Side-chain changes in a minibinder against a Bradyrhizobium CSD domain-containing protein

The target is a CSD domain-containing protein from Bradyrhizobium.

Target sequence: MNQGRVLNWNPDRFFGFIRNDNEREADVFCHGSALPRGVDELKPGDRVSFDTEISKRTGKMQATNVRVLP

Starting binder sequence: SISAKEAIRIANELLEKVKIAEEDEEDEDALNAFDDIEEVAKSALKAIYLGGKNKDEAVEENEDLVDKLLRTHRHISKQVAEKIKRKLKAAQ

Every structure and outcome here is a computed prediction, and none comes from measurement.

At first look, D27N in a binder loop is predicted to hurt binding badly. In the starting sequence, D27 only grazes target R13, and with asparagine there the binder cannot be placed reliably on the target. The change keeps the size of the side chain but removes its charge, so the carboxylate may support the loop or attract the arginine from a distance.

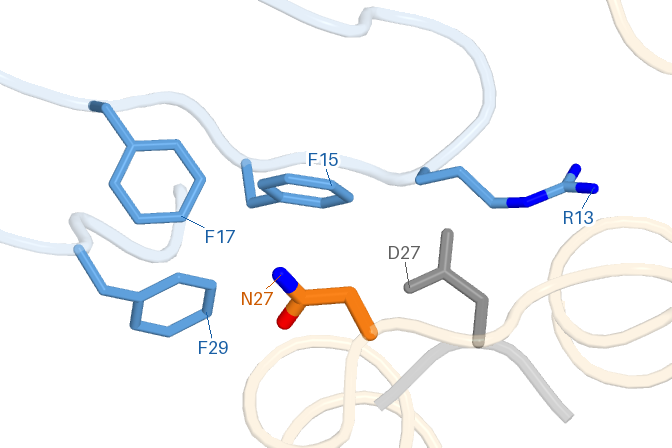
Binder change D27N near target R13, F15, F17 and F29, with the old side chain in gray, the new one in orange and target residues in blue. Here and below, any dashes link polar atoms that lie close in one sampled model; the text follows the consensus of the predictions, so the two can differ.

In terms of predicted binding, the E39D variant is greatly impaired. Binder E39, on helix 2, lies at the edge of contact with target R57, and shortening it by a methylene leaves the complex without a dependable arrangement. The charge is unchanged, and so faint a contact does not explain the loss.

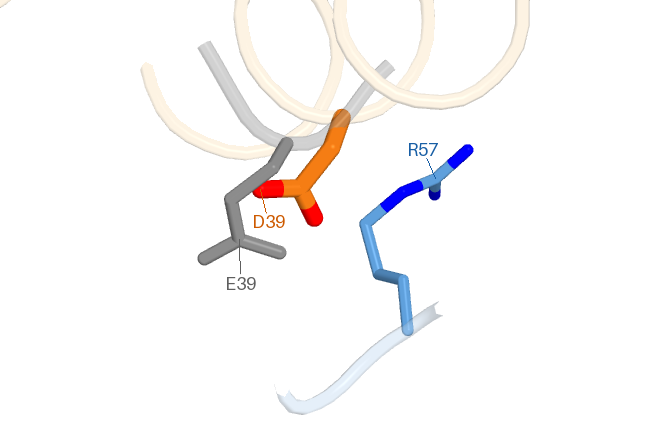
Binder change E39D beside target R57.

D27W is expected to leave the binder holding the target far less tightly. A bulky indole replaces the small loop acid near target R13, and no clear binding mode emerges. Since both a close mimic and a large aromatic fare poorly, the likely common cause is loss of the aspartate.

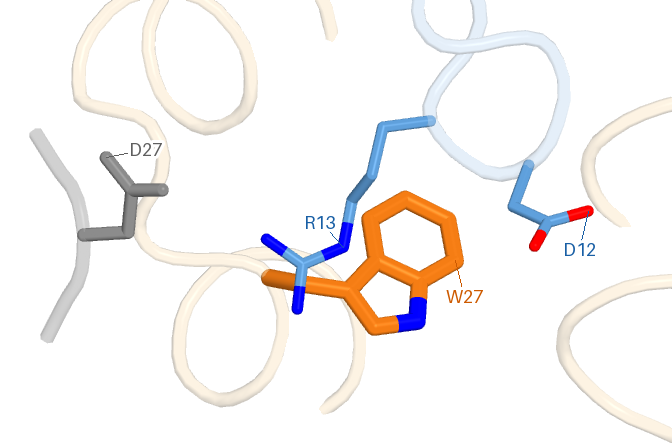
Binder change D27W near target D12 and R13, with the variant overlaid on the earlier pose.

On a quick assessment, D35L with I37L seems to weaken modelled binding severely. On helix 2 of the parent sequence, meaning the best design so far, D35 rests against target R57 and I37 against target H31. The variant has no trustworthy placement. Removing an acid beside an arginine could be costly, as could reshaping the side chain beside the histidine, but the effects cannot be separated.

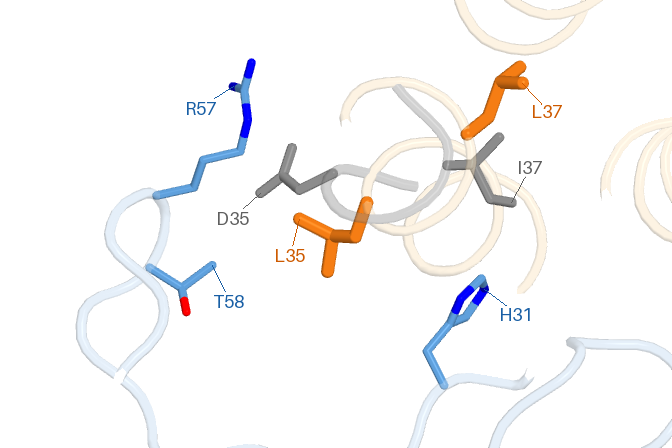
Binder changes D35L and I37L near target H31, R57 and T58, overlaid on the earlier pose.

As for binding, the D29N variant is predicted to be much worse. Binder D29, on helix 2, lies against target F15 and F17, and the amide version yields no convincing complex. Asparagine could cover much the same aromatic surface, which suggests that the aspartate contributes more than shape.

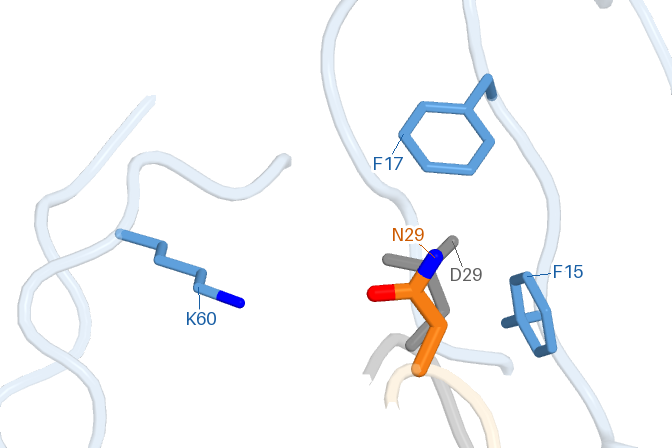
Binder change D29N with target F15, F17 and K60.

In all likelihood, A30Q makes binding much tighter in the model. Binder A30, on helix 2, already touches target R13, and glutamine keeps that contact while adding a hydrogen bond. Its longer, neutral side chain plausibly suits an arginine because it can lie alongside it and accept a hydrogen bond. Elsewhere, binder N32 gains contact with target T58, while binder E25 loses its salt bridge to target R13. A30Q enters the parent sequence.

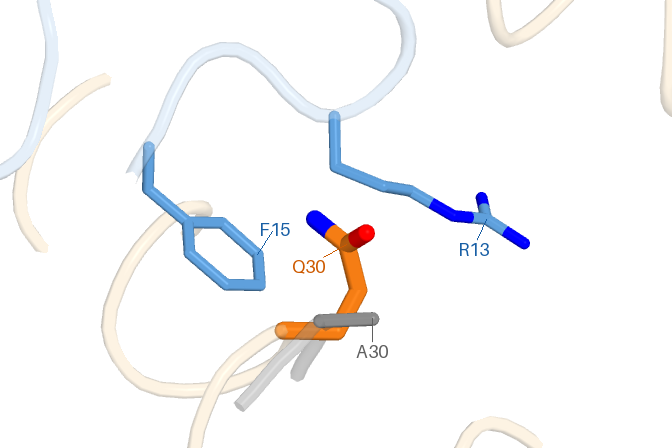
Binder change A30Q beside target R13 and F15.

A first reading of R71E points to a large loss of predicted binding. Binder R71, on helix 4, hydrogen-bonds to the backbone of target G32 and L35. Glutamate cannot donate such bonds and instead forms a salt bridge with target R37. The binder shifts, its D29 leaves target F15 and F17, and its Q30 loses the hydrogen bond to target R13. The new ion pair apparently cannot replace bonds that help keep both helices in register.

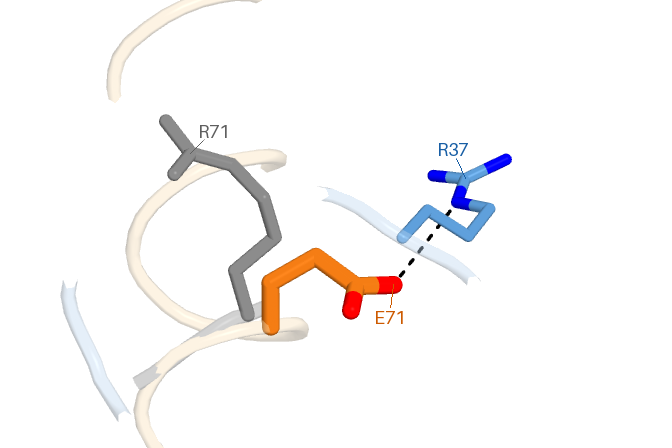
Binder change R71E beside target R37, with the earlier binder overlaid on the new pose.

Binding-wise, the R74Y variant is computed to be strongly impaired. Binder R74, on helix 4, forms a salt bridge with target D40, and with tyrosine the docking becomes uncertain. This variant alone cannot show whether the cost lies in removing the arginine or in introducing the ring.

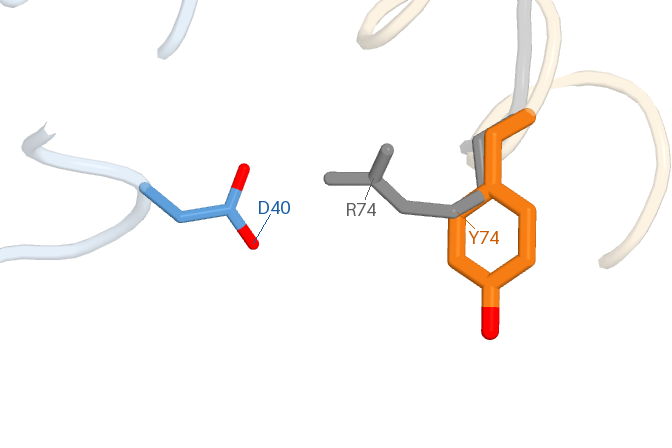
Binder change R74Y beside target D40, overlaid on the earlier pose.

Together, Q30Y and N32F are expected to loosen the binder's hold greatly. Binder Q30 hydrogen-bonds to target R13, while binder N32 fits against target F29 and T58 and hydrogen-bonds to target Q62. With rings replacing both amides, no reliable complex is found. Crowding and lost hydrogen bonds are plausible causes, though this variant singles out neither change.

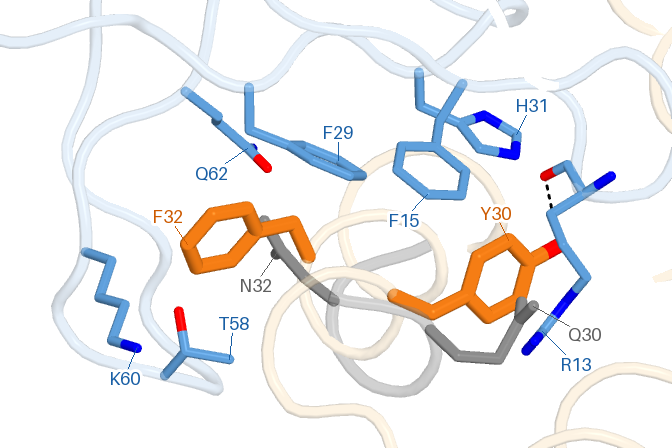
Binder changes Q30Y and N32F among target R13, F15, F29, H31, T58, K60 and Q62.

On brief inspection, D29S seems very harmful to predicted binding. Serine offers less surface than aspartate to target F15 and F17, and the binder's position is left unresolved. Like asparagine, it is polar but neutral, strengthening the inference that the negative charge matters here.

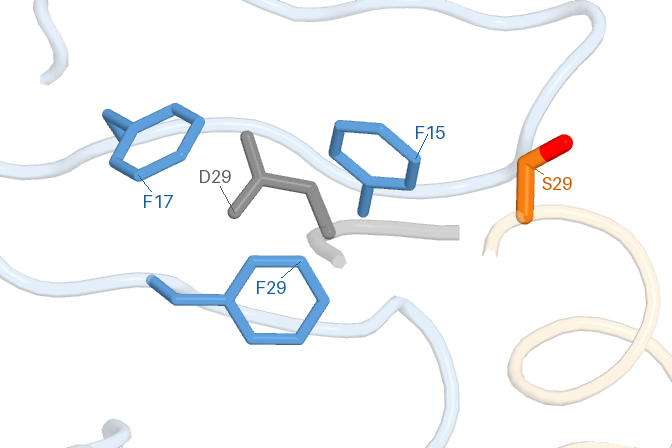
Binder change D29S near target F15, F17 and F29, overlaid on the earlier pose.

In modelled binding, the V40S variant falls far below the parent sequence. Binder V40, on helix 2, just brushes target S33, whereas serine makes no lasting contact and the binder moves. Binder D29 trades target F15 and F17 for a salt bridge with target K60, binder Q30 redirects its hydrogen bond to the backbone of target R13, and binder E25 regains its salt bridge with that arginine. The valine may supply hydrophobic packing that positions the helix, a role the new polar contacts do not seem to fill.

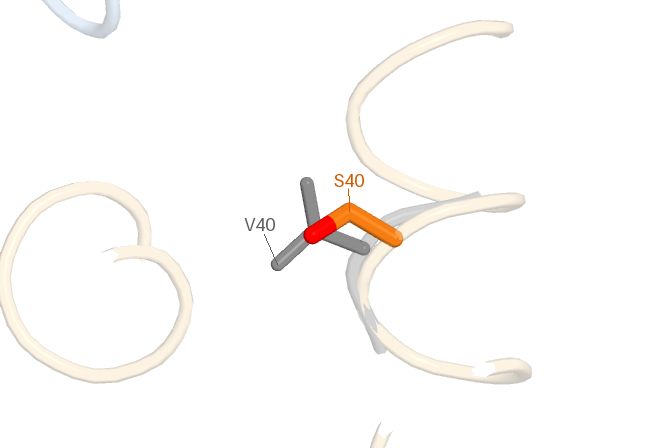
Binder change V40S, with the earlier binder overlaid on the new pose and no target residue near enough to draw.

Q30Y alone probably leaves the binder far less tightly bound, according to the prediction. The amide that hydrogen-bonds to target R13 is gone, and the variant finds no well-defined seat. Because alanine does allow a defined complex, the trouble is likely to include the bulk of the ring as well as the missing bond.

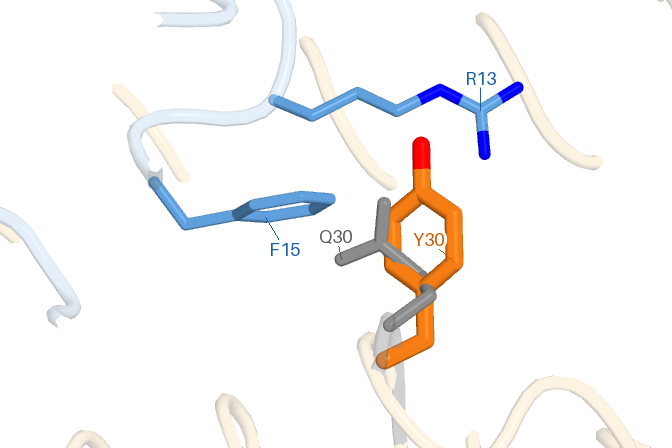
Binder change Q30Y beside target R13 and F15.

At a glance, Q30K with E39D is predicted to damage binding heavily. Lysine puts a positive charge where glutamine bonds to target R13, binder E39 has no persistent target contact in this parent sequence, and the variant cannot be docked with confidence. Repulsion from the arginine is plausible, but E39D is already very damaging alone in the starting sequence, so lysine cannot be assigned the blame.

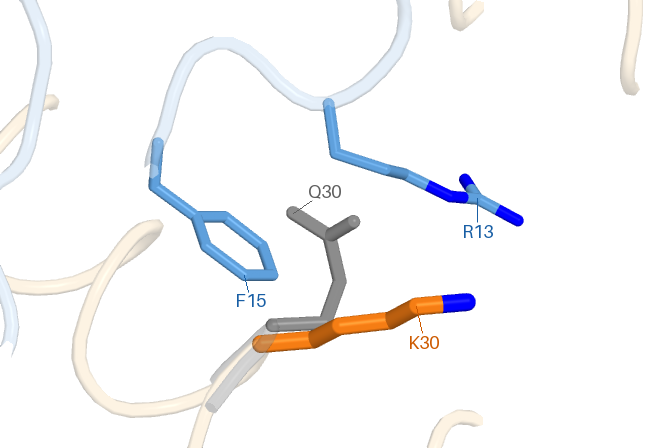
Binder change Q30K near target R13 and F15, overlaid on the earlier pose.

Where binding is concerned, the variant with E22R and I37A is predicted to be greatly improved. On helix 1, E22R replaces a salt bridge to target R57 with a nearby like charge, which would ordinarily be unfavorable. On helix 2, I37A reduces side-chain contact with target H31 to a light touch. Meanwhile, the backbone of binder A33 gains a hydrogen bond to target H31, binder L31 meets target R57, and binder H75 settles against target D40. The smaller residue may let the helix sit closer, although neither change is tested alone. Both enter the parent sequence.

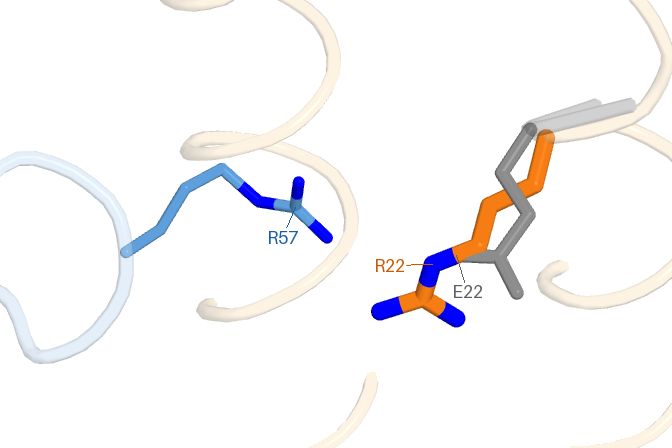
Binder change E22R beside target R57.

A37Y is expected to leave the binder with a much weaker grip. Alanine scarcely reaches target H31, and with tyrosine in its place the model offers no credible binding mode. A large ring probably obstructs the close approach of helix 2 to the histidine.

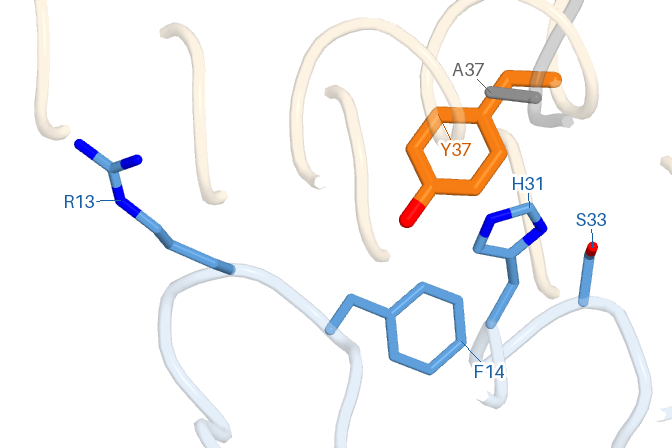
Binder change A37Y among target R13, F14, H31 and S33.

A quick look at R74A suggests that it is about neutral for predicted binding. The salt bridge with target D40 disappears, and alanine makes no consistent contact in its place. That ion pair therefore seems dispensable, at least in this background, and the earlier R74Y loss more likely reflects the tyrosine itself. The parent sequence keeps R74.

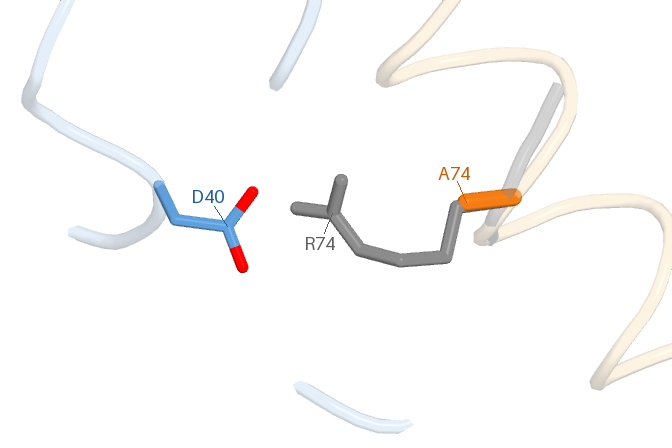
Binder change R74A beside target D40.

Judged by computed binding, the K68Y variant is severely impaired. Binder K68, on helix 4, skims target S33 and L35, and the tyrosine variant lacks a secure placement. A rigid ring may not fit where a flexible lysine does, but these light contacts leave the cause uncertain.

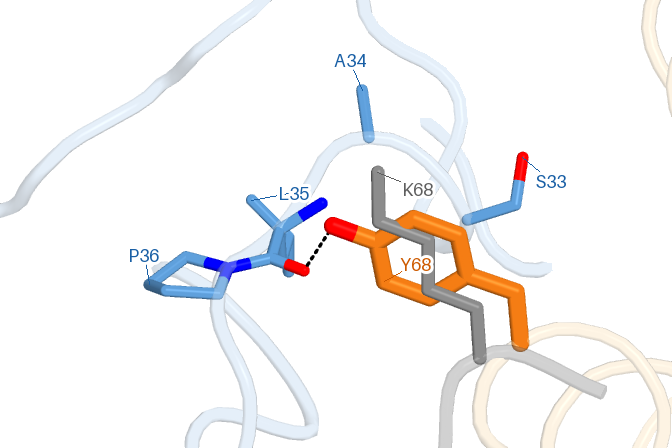
Binder change K68Y near target S33, A34, L35 and P36.

E25Y with T72L probably makes binding much looser in the model. In the binder loop, E25 only just reaches target R13, and tyrosine holds no contact. On helix 4, leucine turns the marginal contacts of T72 with target F14, H31 and S33 into direct packing. Binder A33 also comes to rest on target H31, but loses its backbone hydrogen bond to it and its contact with target F15, while binder D36 parts from the histidine. Added bulk on one helix may unseat the other, though the pairing prevents firm attribution.

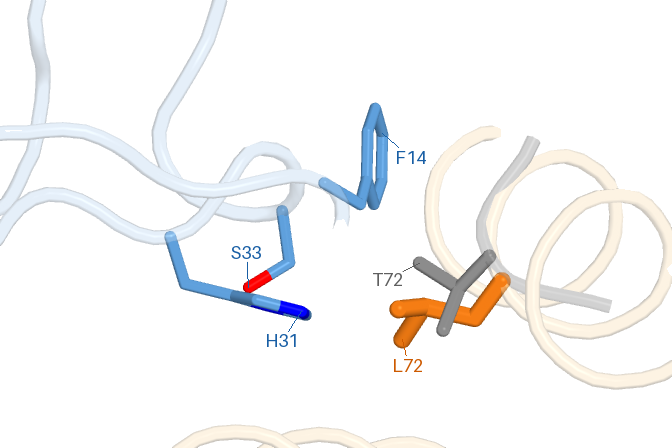
Binder change T72L against target F14, H31 and S33.

On a first pass, D36N seems to help predicted binding. Binder D36, on helix 2, lies against target H31 and hydrogen-bonds to target Q62, but sits near the like charge of target E53. Asparagine keeps both contacts and removes the charge, so the gain plausibly comes from relieved repulsion. D36N enters the parent sequence.

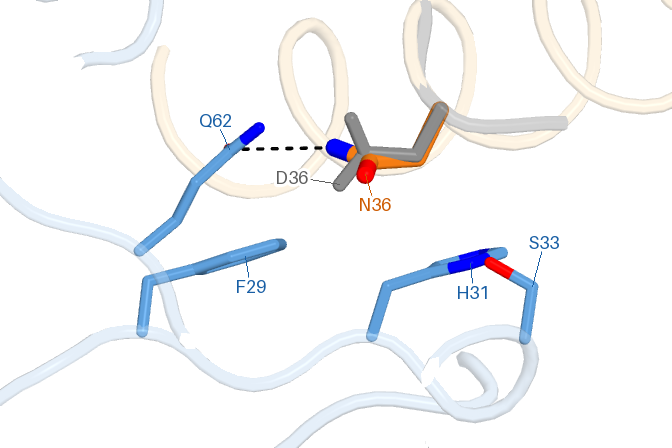
Binder change D36N among target F29, H31, S33 and Q62.

The best design overall carries E22R, A30Q, D36N and I37A. It is predicted to bind far better than the starting sequence, and its interface is modelled with confidence.

Final binder sequence: SISAKEAIRIANELLEKVKIAREDEEDEDQLNAFDNAEEVAKSALKAIYLGGKNKDEAVEENEDLVDKLLRTHRHISKQVAEKIKRKLKAAQ

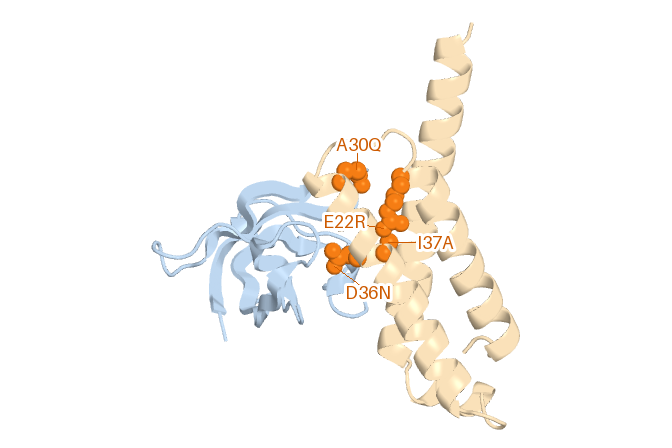
The whole final complex, with the target in pale blue, the binder in pale orange and side chains that differ from the start as orange spheres.

The predictions favor a binder whose helix 2 presents small or polar side chains to the target's aromatic strands and their neighbors. They favor aspartate at binder position 29 against target F15 and F17, glutamine at 30 for target R13, and asparagine at 36 for target H31 and Q62, where an acid would lie near target E53. The best design also has alanines at 33 and 37 beside target H31, although the evidence for A37 is shared with R22. Its N32 touches target F29 and T58 and hydrogen-bonds to target S55 and Q62, while its L31 and D35 engage target R57, none of the three having been tested alone.

On helix 4, the predictions favor arginine at binder position 71, bonding to the backbone of target G32 and L35. Binder E63, D64 and D67 surround target R37, and binder H75 meets target F14 and D40, though these positions are untested. The salt bridge from binder R74 appears optional. Binder D27, E39, V40 and K68 are best retained despite their modest contacts.

The models disfavor aromatic replacements at binder positions 27, 30, 37, 68 and 74, neutralizing the aspartates at 27 and 29, and reversing the charge at 71. They also disfavor contacts gained at the price of pulling helix 2 away from target F15, F17 or H31.